Researcher: A cysteine on a loop, next to an isoleucine on a strand, marks this site on a GCN5-related N-acetyltransferase from Marinomonas.

The target sequence is MTPILRTTELIDIDKITALNCMSNPFPWSDRLIKESILNRVSWVLESTSNDSDDGKVVAWLVASSICGQSELELVLVDKAERRKGYAESLLLVWKQWALEHQHDELQLEVRESNNGAIRLYKKMGFEEVGRRKNYYTNDSGKEAACLMSLFLK

The starting minibinder, our first baseline, is SEVKRLIAEAEAILADPDGPYNDVFYLMGAIVENLPDEAKKEAAKEKLRELMQRYRDEGYSIAYFDPNDPEAKELTKEMYKEFKAAVQ

Here is the predicted structure of the unmutated complex.
Amino acid sequence: MTPILRTTELIDIDKITALNCMSNPFPWSDRLIKESILNRVSWVLESTSNDSDDGKVVAWLVASSICGQSELELVLVDKAERRKGYAESLLLVWKQWALEHQHDELQLEVRESNNGAIRLYKKMGFEEVGRRKNYYTNDSGKEAACLMSLFLK
Amino acid sequence: SEVKRLIAEAEAILADPDGPYNDVFYLMGAIVENLPDEAKKEAAKEKLRELMQRYRDEGYSIAYFDPNDPEAKELTKEMYKEFKAAVQ
């Protein structure tokens, strides 16, 4: 079954809270989830079931939108639904939305060791613009963040 | 007015010891979009983009929030004062 990609709505809060609890290693508070739906841009991928129950949210992307700049804040994919291209689908919708809404720049941060994500972002048009040393924690200590921007025309 | 409501919300966050101070940047963006005078709106937009860049240059993230970072909170307060002066 192909999940439905759509803009997040307030009715999604309970399903997003479930995804956040089960699949976010640093879960957002209920308050932050609600505020992000109200004052940020976000999209869900919703699976449908064979039982005609309400679908569940299997992926969620949140980005800021402040004065023509949009920064990726969170991408969650259900642990059981990974490696199906869901994160990439949401990222491409975010880019298309930003183009349609006359943004000047998209911004994101990624672990310097995450070569797969960095390659994807470069294919989308992102460029490395800096690094923040000791930004992420890993098993051997700390790791730098690669700061990337996509400059739109 | 909507601008007055947004100002009150931002200042309530900054006054709250546990307030999510990075949300103040989103509120400043909303204030800019609700300014009625186009010349003031453009000047406020330029100011807010400058403040956002300075915040990131200091090593902070608008997208991520560390509730236990008093230096980030004080910097956000100082930047909000600078912004508010620019939109008056």
């Amino acid at each position: 079954m192909t999940p439905i990609l759509r803009t997040t709505e307030l009715i999604d809060i309970d399903k997003i809270t479930a995804l956040n609890c089960m699949s976010n290693p640093f879960p957002w508070s209920d308050r932050l989830i609600k505020e992000s739906i109200l004052n940020r841009v976000s999209w869900v991928l919703e699976s449908t079931s064979n039982d005609s129950d309400d679908g569940k949210v299997v992926a969620w992307l949140v980005a800021s939108s402040i004065c023509g700049q949009s920064e990726l804040e969170l991408v969650l994919v259900d642990k059981a639904e990974r490696r199906k291209g869901y994160a990439e689908s949401l990222l491409l919708v975010w880019k298309q939305w930003a183009l349609e809404h006359q943004h000047d720049e998209l911004q994101l941060e990624v672990r310097e060791s995450n070569n797969g994500a960095i390659r994807l972002y470069k294919k989308m048009g992102f460029e490395e613009v800096g690094r923040r040393k000791n930004y992420y924690t890993n098993d051997s200590g700390k790791e730098a963040a690669c700061l990337m921007s996509l400059f739109l025309k | 007015s909507e601008v007055k409501r947004l100002i009150a919300e931002a200042e309530a966050i900054l006054a709250d010891p546990d307030g999510p101070y990075n949300d103040v940047f989103y509120l400043m963006g909303a204030i800019v979009e609700n300014l009625p005078d186009e010349a003031k709106k453009e000047a406020a937009k330029e100011k807010l983009r400058e403040l956002m860049q300075r915040y990131r240059d200091e090593g902070y993230s608008i997208a991520y929030f560390d509730p236990n970072d008093p230096e980030a909170k004080e910097l956000t307060k100082e930047m909000y004062k600078e912004f508010k002066a620019a939109v008056q």

Modeller: All the structures and outcomes here are computed predictions, with nothing measured in an assay.

Researcher: The first round is Y26→T/R56→E. Binder Y26, on helix 2, rests against target R40, S64 and I66 and hydrogen-bonds to E73. R56, on helix 3, hydrogen-bonds to target Q69. Is my colleague right to expect poorer binding?

Modeller: Yes, predicted binding is far poorer, and no reliable pose emerges. Losing the ring or reversing the charge could be responsible.

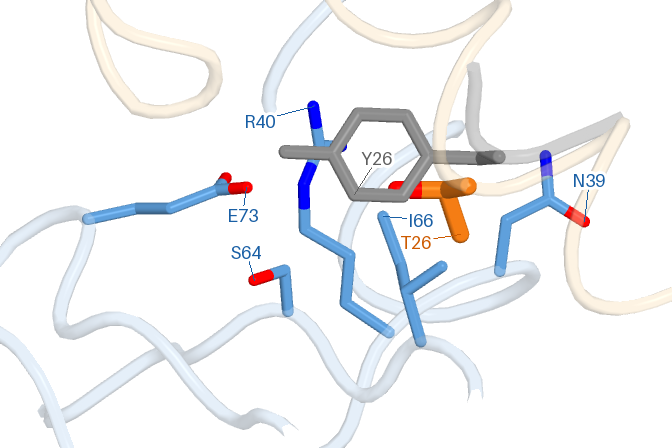
Y26→T beside target R40, S64, I66 and E73, with the old side chain gray, the new one orange and target residues blue. Only one of the repeated predictions is pictured each time, with dashes for its possible hydrogen bonds; the text goes by what most predictions agree on, which may be fewer bonds.

Researcher: Tell me what Y26→S/K45→E/S61→P does to affinity. Besides Y26, it replaces K45 on helix 3, which lies against target C67, and loop residue S61, which grazes target E71, E109 and Y135.

Modeller: It lowers predicted affinity sharply, again without a trustworthy pose. Both rounds shrink position 26, though neither isolates that swap.

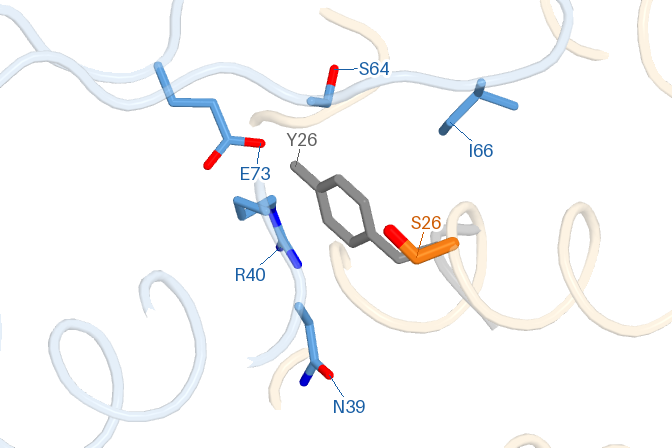
Y26→S with target R40, S64, I66 and E73.

Researcher: Binder L48, on helix 3, only brushes target I66 and C67. What does L48→V do?

Modeller: It greatly strengthens predicted binding and becomes the baseline. V48 sits against C67, although binder R49 stops packing against target Q69. The shorter hydrophobic side chain may let the helix settle against the cysteine loop.

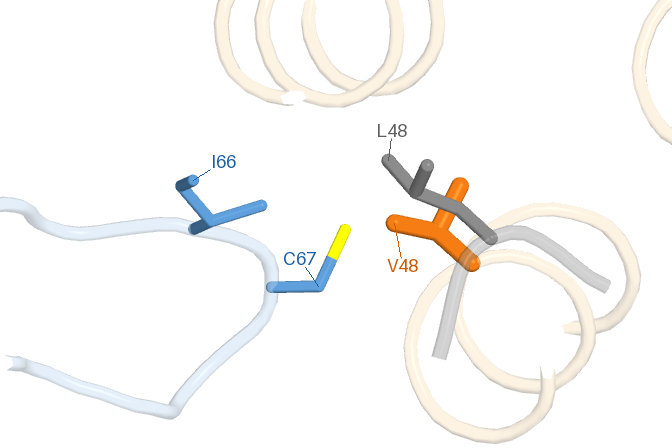
L48→V with target I66 and C67.

Researcher: Tighter or looser after F25→Y/Y60→W? Binder F25, on helix 2, grazes target I66, and the backbone of loop residue Y60 hydrogen-bonds to target R132.

Modeller: Much looser, by prediction. Y25 still grazes I66, but W60 makes no lasting contact and binder R56 loses its bond to Q69. The bulkier ring may displace the loop, though the added hydroxyl could also matter.

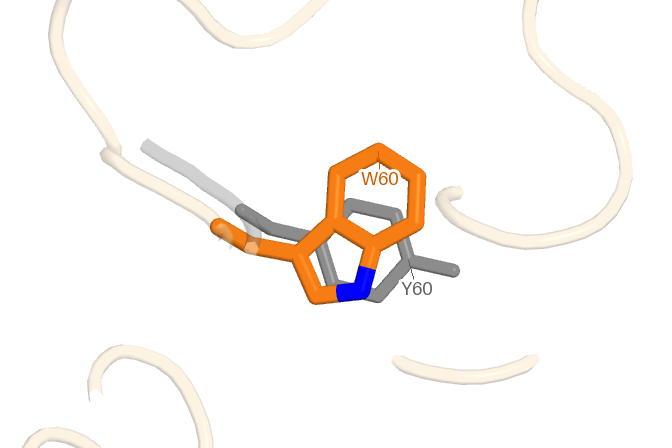
Y60→W, with the old binder laid onto the new pose and no target residue near enough to draw.

Researcher: Binder R49, on helix 3, lies against target C67, hydrogen-bonds to its backbone and forms a salt bridge with D104. My colleague expects R49→K to bind more poorly. Do you agree?

Modeller: No, predicted binding is comparable, and the baseline stays. K49 keeps the salt bridge and trades C67 for Q69, while R56 loses its Q69 bond. Positive charge may be the main requirement here.

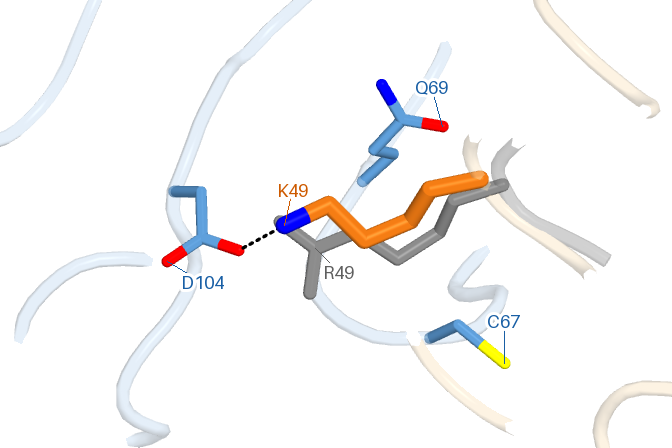
R49→K with target C67, Q69 and D104.

Researcher: Tell me the effect of K45→L/A63→I. K45 meets target C67, and loop residue A63 nestles against target E71 and E73.

Modeller: Predicted affinity drops steeply. Both replacements keep the same partners, so the contacts don't explain it.

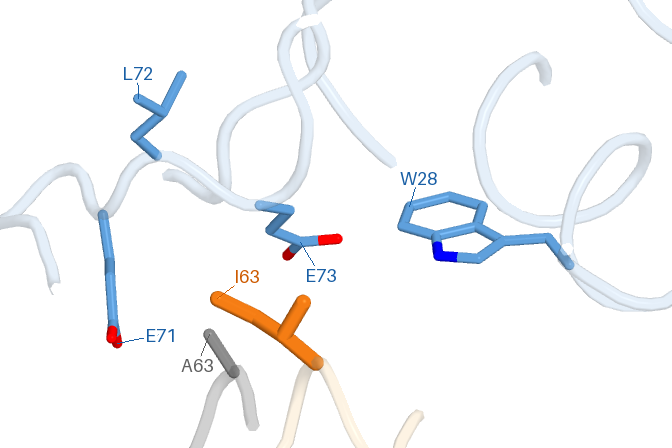
A63→I with target W28, E71, L72 and E73.

Researcher: What does Y26→W/S61→T do? Y26 has its original partners, and S61 now hydrogen-bonds to target E109 and Y135.

Modeller: It greatly weakens predicted binding. T61 keeps both bonds, whereas W26 holds R40 and I66 but loses S64 and E73. The double ring may be too large, although threonine isn't cleared.

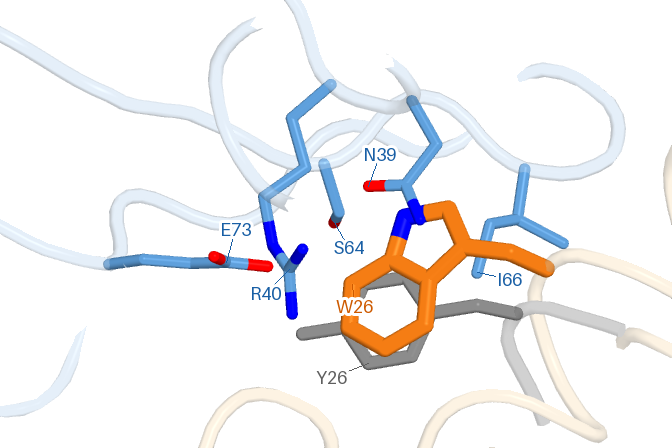
Y26→W with target R40, S64, I66 and E73.

Researcher: Tighter or looser with F25→I, at that glancing contact with target I66?

Modeller: Looser in the prediction. I25 still skims I66, and binder P20 gains contact with target R31. Neither explains the loss; perhaps phenylalanine supports the binder's own fold.

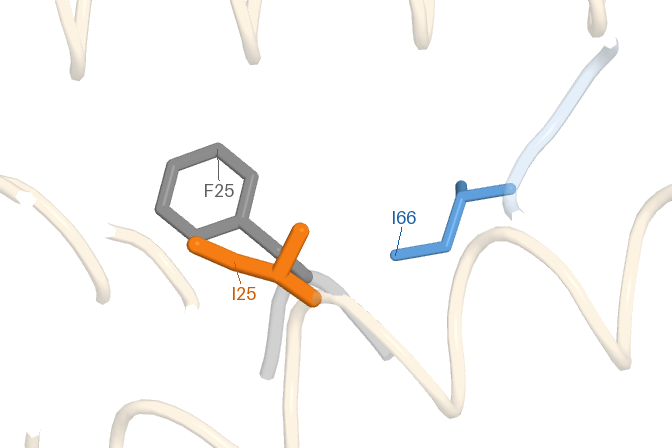
F25→I with target I66.

Researcher: Next is D23→Y/Y64→H. Binder D23, on helix 2, is now near the like charge of target E35. Loop residue Y64 hydrogen-bonds to the backbone of target L72 and leans on E109. Is binding poorer, as my colleague suspects?

Modeller: No, it is predicted to be stronger, and both swaps join the baseline. Y23 brushes target R40, H64 rests on E73, and binder R49 regains Q69. Relieved repulsion or the smaller ring could account for it.

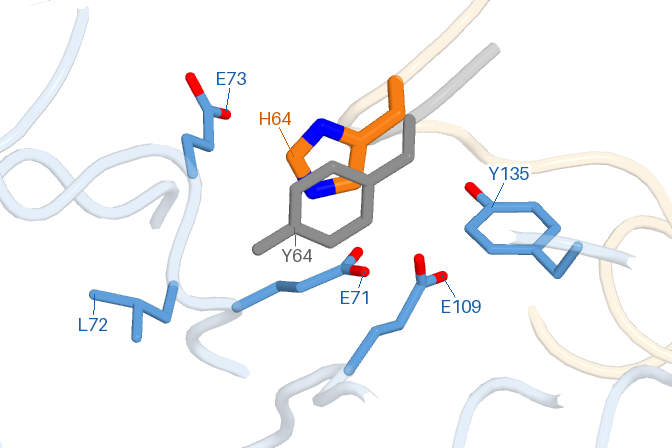
Y64→H with target E71, L72, E73, E109 and Y135.

Researcher: Tell me about F25→I/Y26→S/R56→L. F25 grazes target I66, and Y26 has added a hydrogen bond to R40. R56 now bonds to target Q69 and Q107 and pairs with the charge of E71.

Modeller: Predicted affinity falls heavily, with no dependable pose. Leucine cannot make arginine's polar contacts, serine cannot cover tyrosine's patch, and F25→I was already unfavorable alone, so all three may contribute.

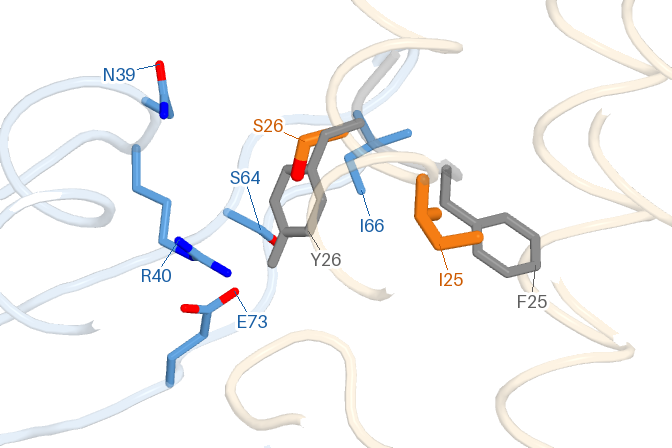
Y26→S/F25→I with target R40, S64, I66 and E73.

Researcher: What does F25→L do, at the same light contact with target I66?

Modeller: It weakens predicted binding. L25 still skims I66, but binder M52 leaves I66 and Q69, and R56 loses its Q69 bond. New packing, of binder I62 on target S64 and I66 and of R56 on Q107, apparently doesn't compensate. F25 may help position its neighbors.

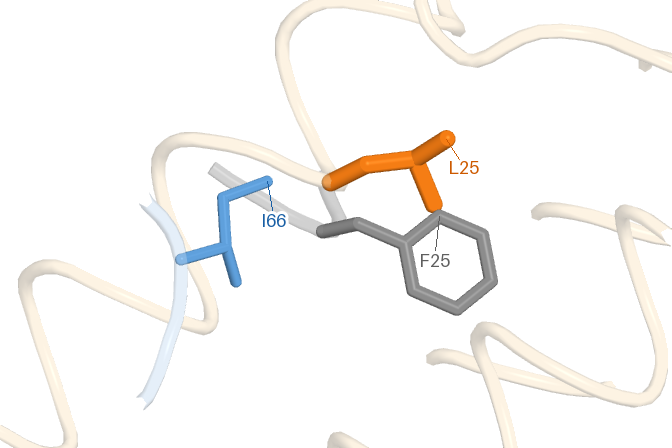
F25→L with target I66.

Researcher: Tighter or looser after P20→Q/Y26→H? Loop residue P20 has no persistent contact, while Y26 covers target R40, S64 and I66 and bonds to R40 and E73.

Modeller: Tighter, as modelled, and both carry forward. Q20 grazes target L32 and E35. H26 keeps the packing without either hydrogen bond, suggesting that a ring of suitable size matters more than the hydroxyl. Either swap could supply the gain.

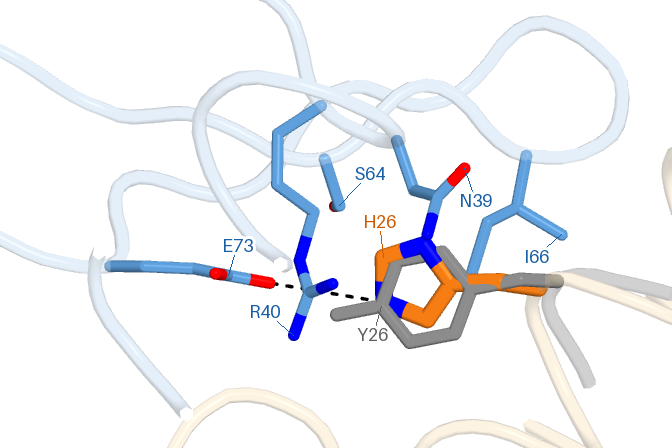
Y26→H with target R40, S64, I66 and E73.

Researcher: In the binder's loop, G59 brushes target R132, and S61 bonds to E109 and Y135. My colleague expects poorer binding from G59→A/S61→Y. Your view?

Modeller: The prediction agrees, by a wide margin. Neither new residue holds a contact, H26 leaves R40, and R56 loses Q69 and Q107. Binder H26, D57 and Y60 pick up target N39, R132 and Y135 respectively. The added bulk probably shifts the pose.

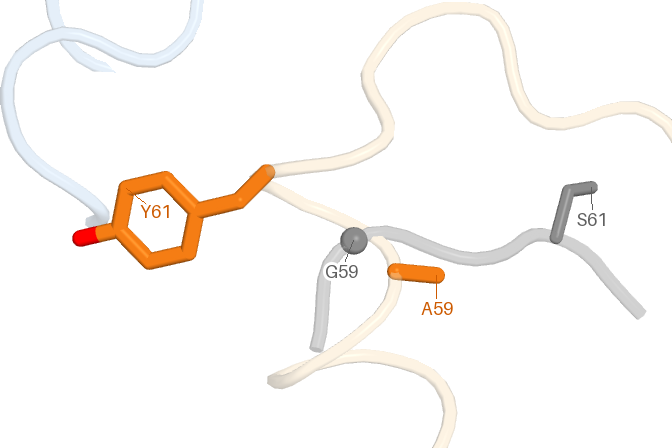
S61→Y/G59→A, with the old binder laid onto the new pose and no target residue near enough to draw.

Researcher: Tell me what K45→R/A63→E/H64→F does. K45 meets target C67, A63 meets E71 and E73, and H64 now only skims E73, E109 and Y135.

Modeller: It lowers predicted affinity greatly. R45 keeps C67, F64 has no stable contact, and E63 touches E73 while approaching the negative charges of E71 and E109. Repulsion is plausible, but it isn't isolated.

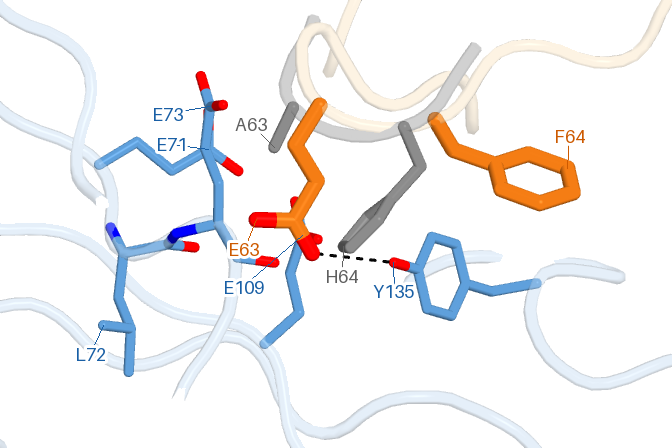
A63→E/H64→F with target E71, L72, E73, E109 and Y135.

Researcher: What does Y23→E/Y60→F/E74→A do? Y23 now rests on and hydrogen-bonds to target N39, Y60's backbone bonds to R132, and E74, on helix 4, has no regular target contact.

Modeller: It strengthens predicted binding, and all three are kept. E23 forms a salt bridge with target R40, and binder H26 gains a hydrogen bond to that arginine. F60 retains the backbone bond, and A74 remains without a steady partner. Better pairing with R40 is a likely reason, though the credit can't be divided.

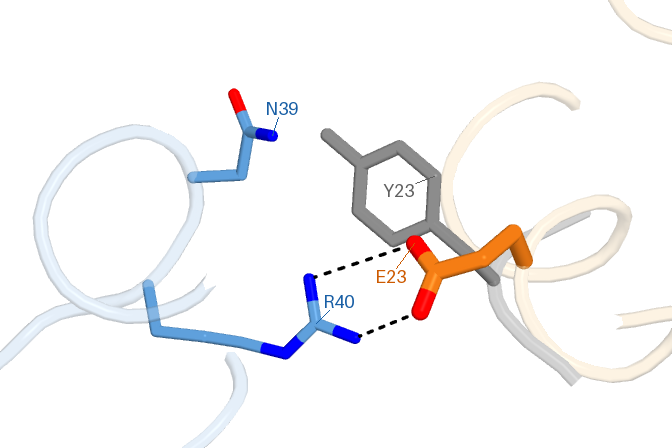
Y23→E with target N39 and R40.

Researcher: Which design is best overall?

Modeller: This last one, predicted to bind far better than the start, with a confidently modelled interface. It carries P20→Q/D23→E/Y26→H/L48→V/Y60→F/Y64→H/E74→A.

Its sequence is SEVKRLIAEAEAILADPDGQYNEVFHLMGAIVENLPDEAKKEAAKEKVRELMQRYRDEGFSIAHFDPNDPEAKALTKEMYKEFKAAVQ

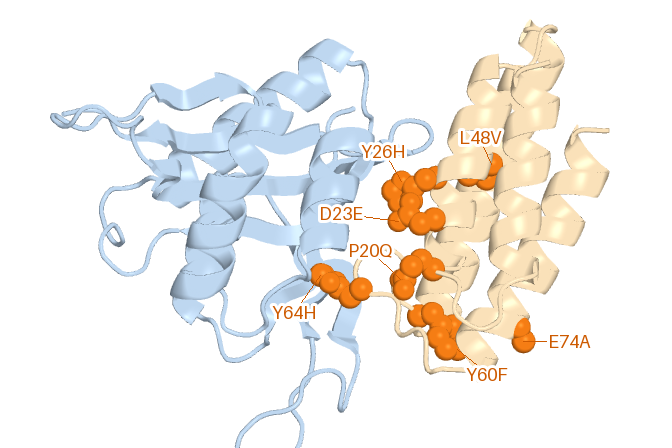
The final complex, with the target pale blue, the binder pale orange and side chains that differ from the start as orange spheres.

Researcher: What does this target want from a binder?

Modeller: The predictions favor close packing around target I66 and C67, using binder V48, M52 and K45, with valine at 48 the one gain traced to a single swap. They favor a modest ring at binder 26, over target R40, S64 and I66, with glutamate at 23 pairing with R40 and phenylalanine kept at 25.

Target D104 suits arginine or lysine at binder 49, while target Q69, E71 and Q107 suit arginine at 56. In the binder's loop, the favored arrangement has glycine at 59, F60's backbone bonded to target R132, serine at 61 bonded to E109 and Y135, and alanine at 63 and histidine at 64 against E71 and E73.

They disfavor isoleucine or leucine at 25. With less certainty, because these swaps came in groups, they argue against small side chains or tryptophan at 26, replacing K45 or R56, extra bulk at 59 to 61 or 63, and negative charge facing the target's cluster of glutamates.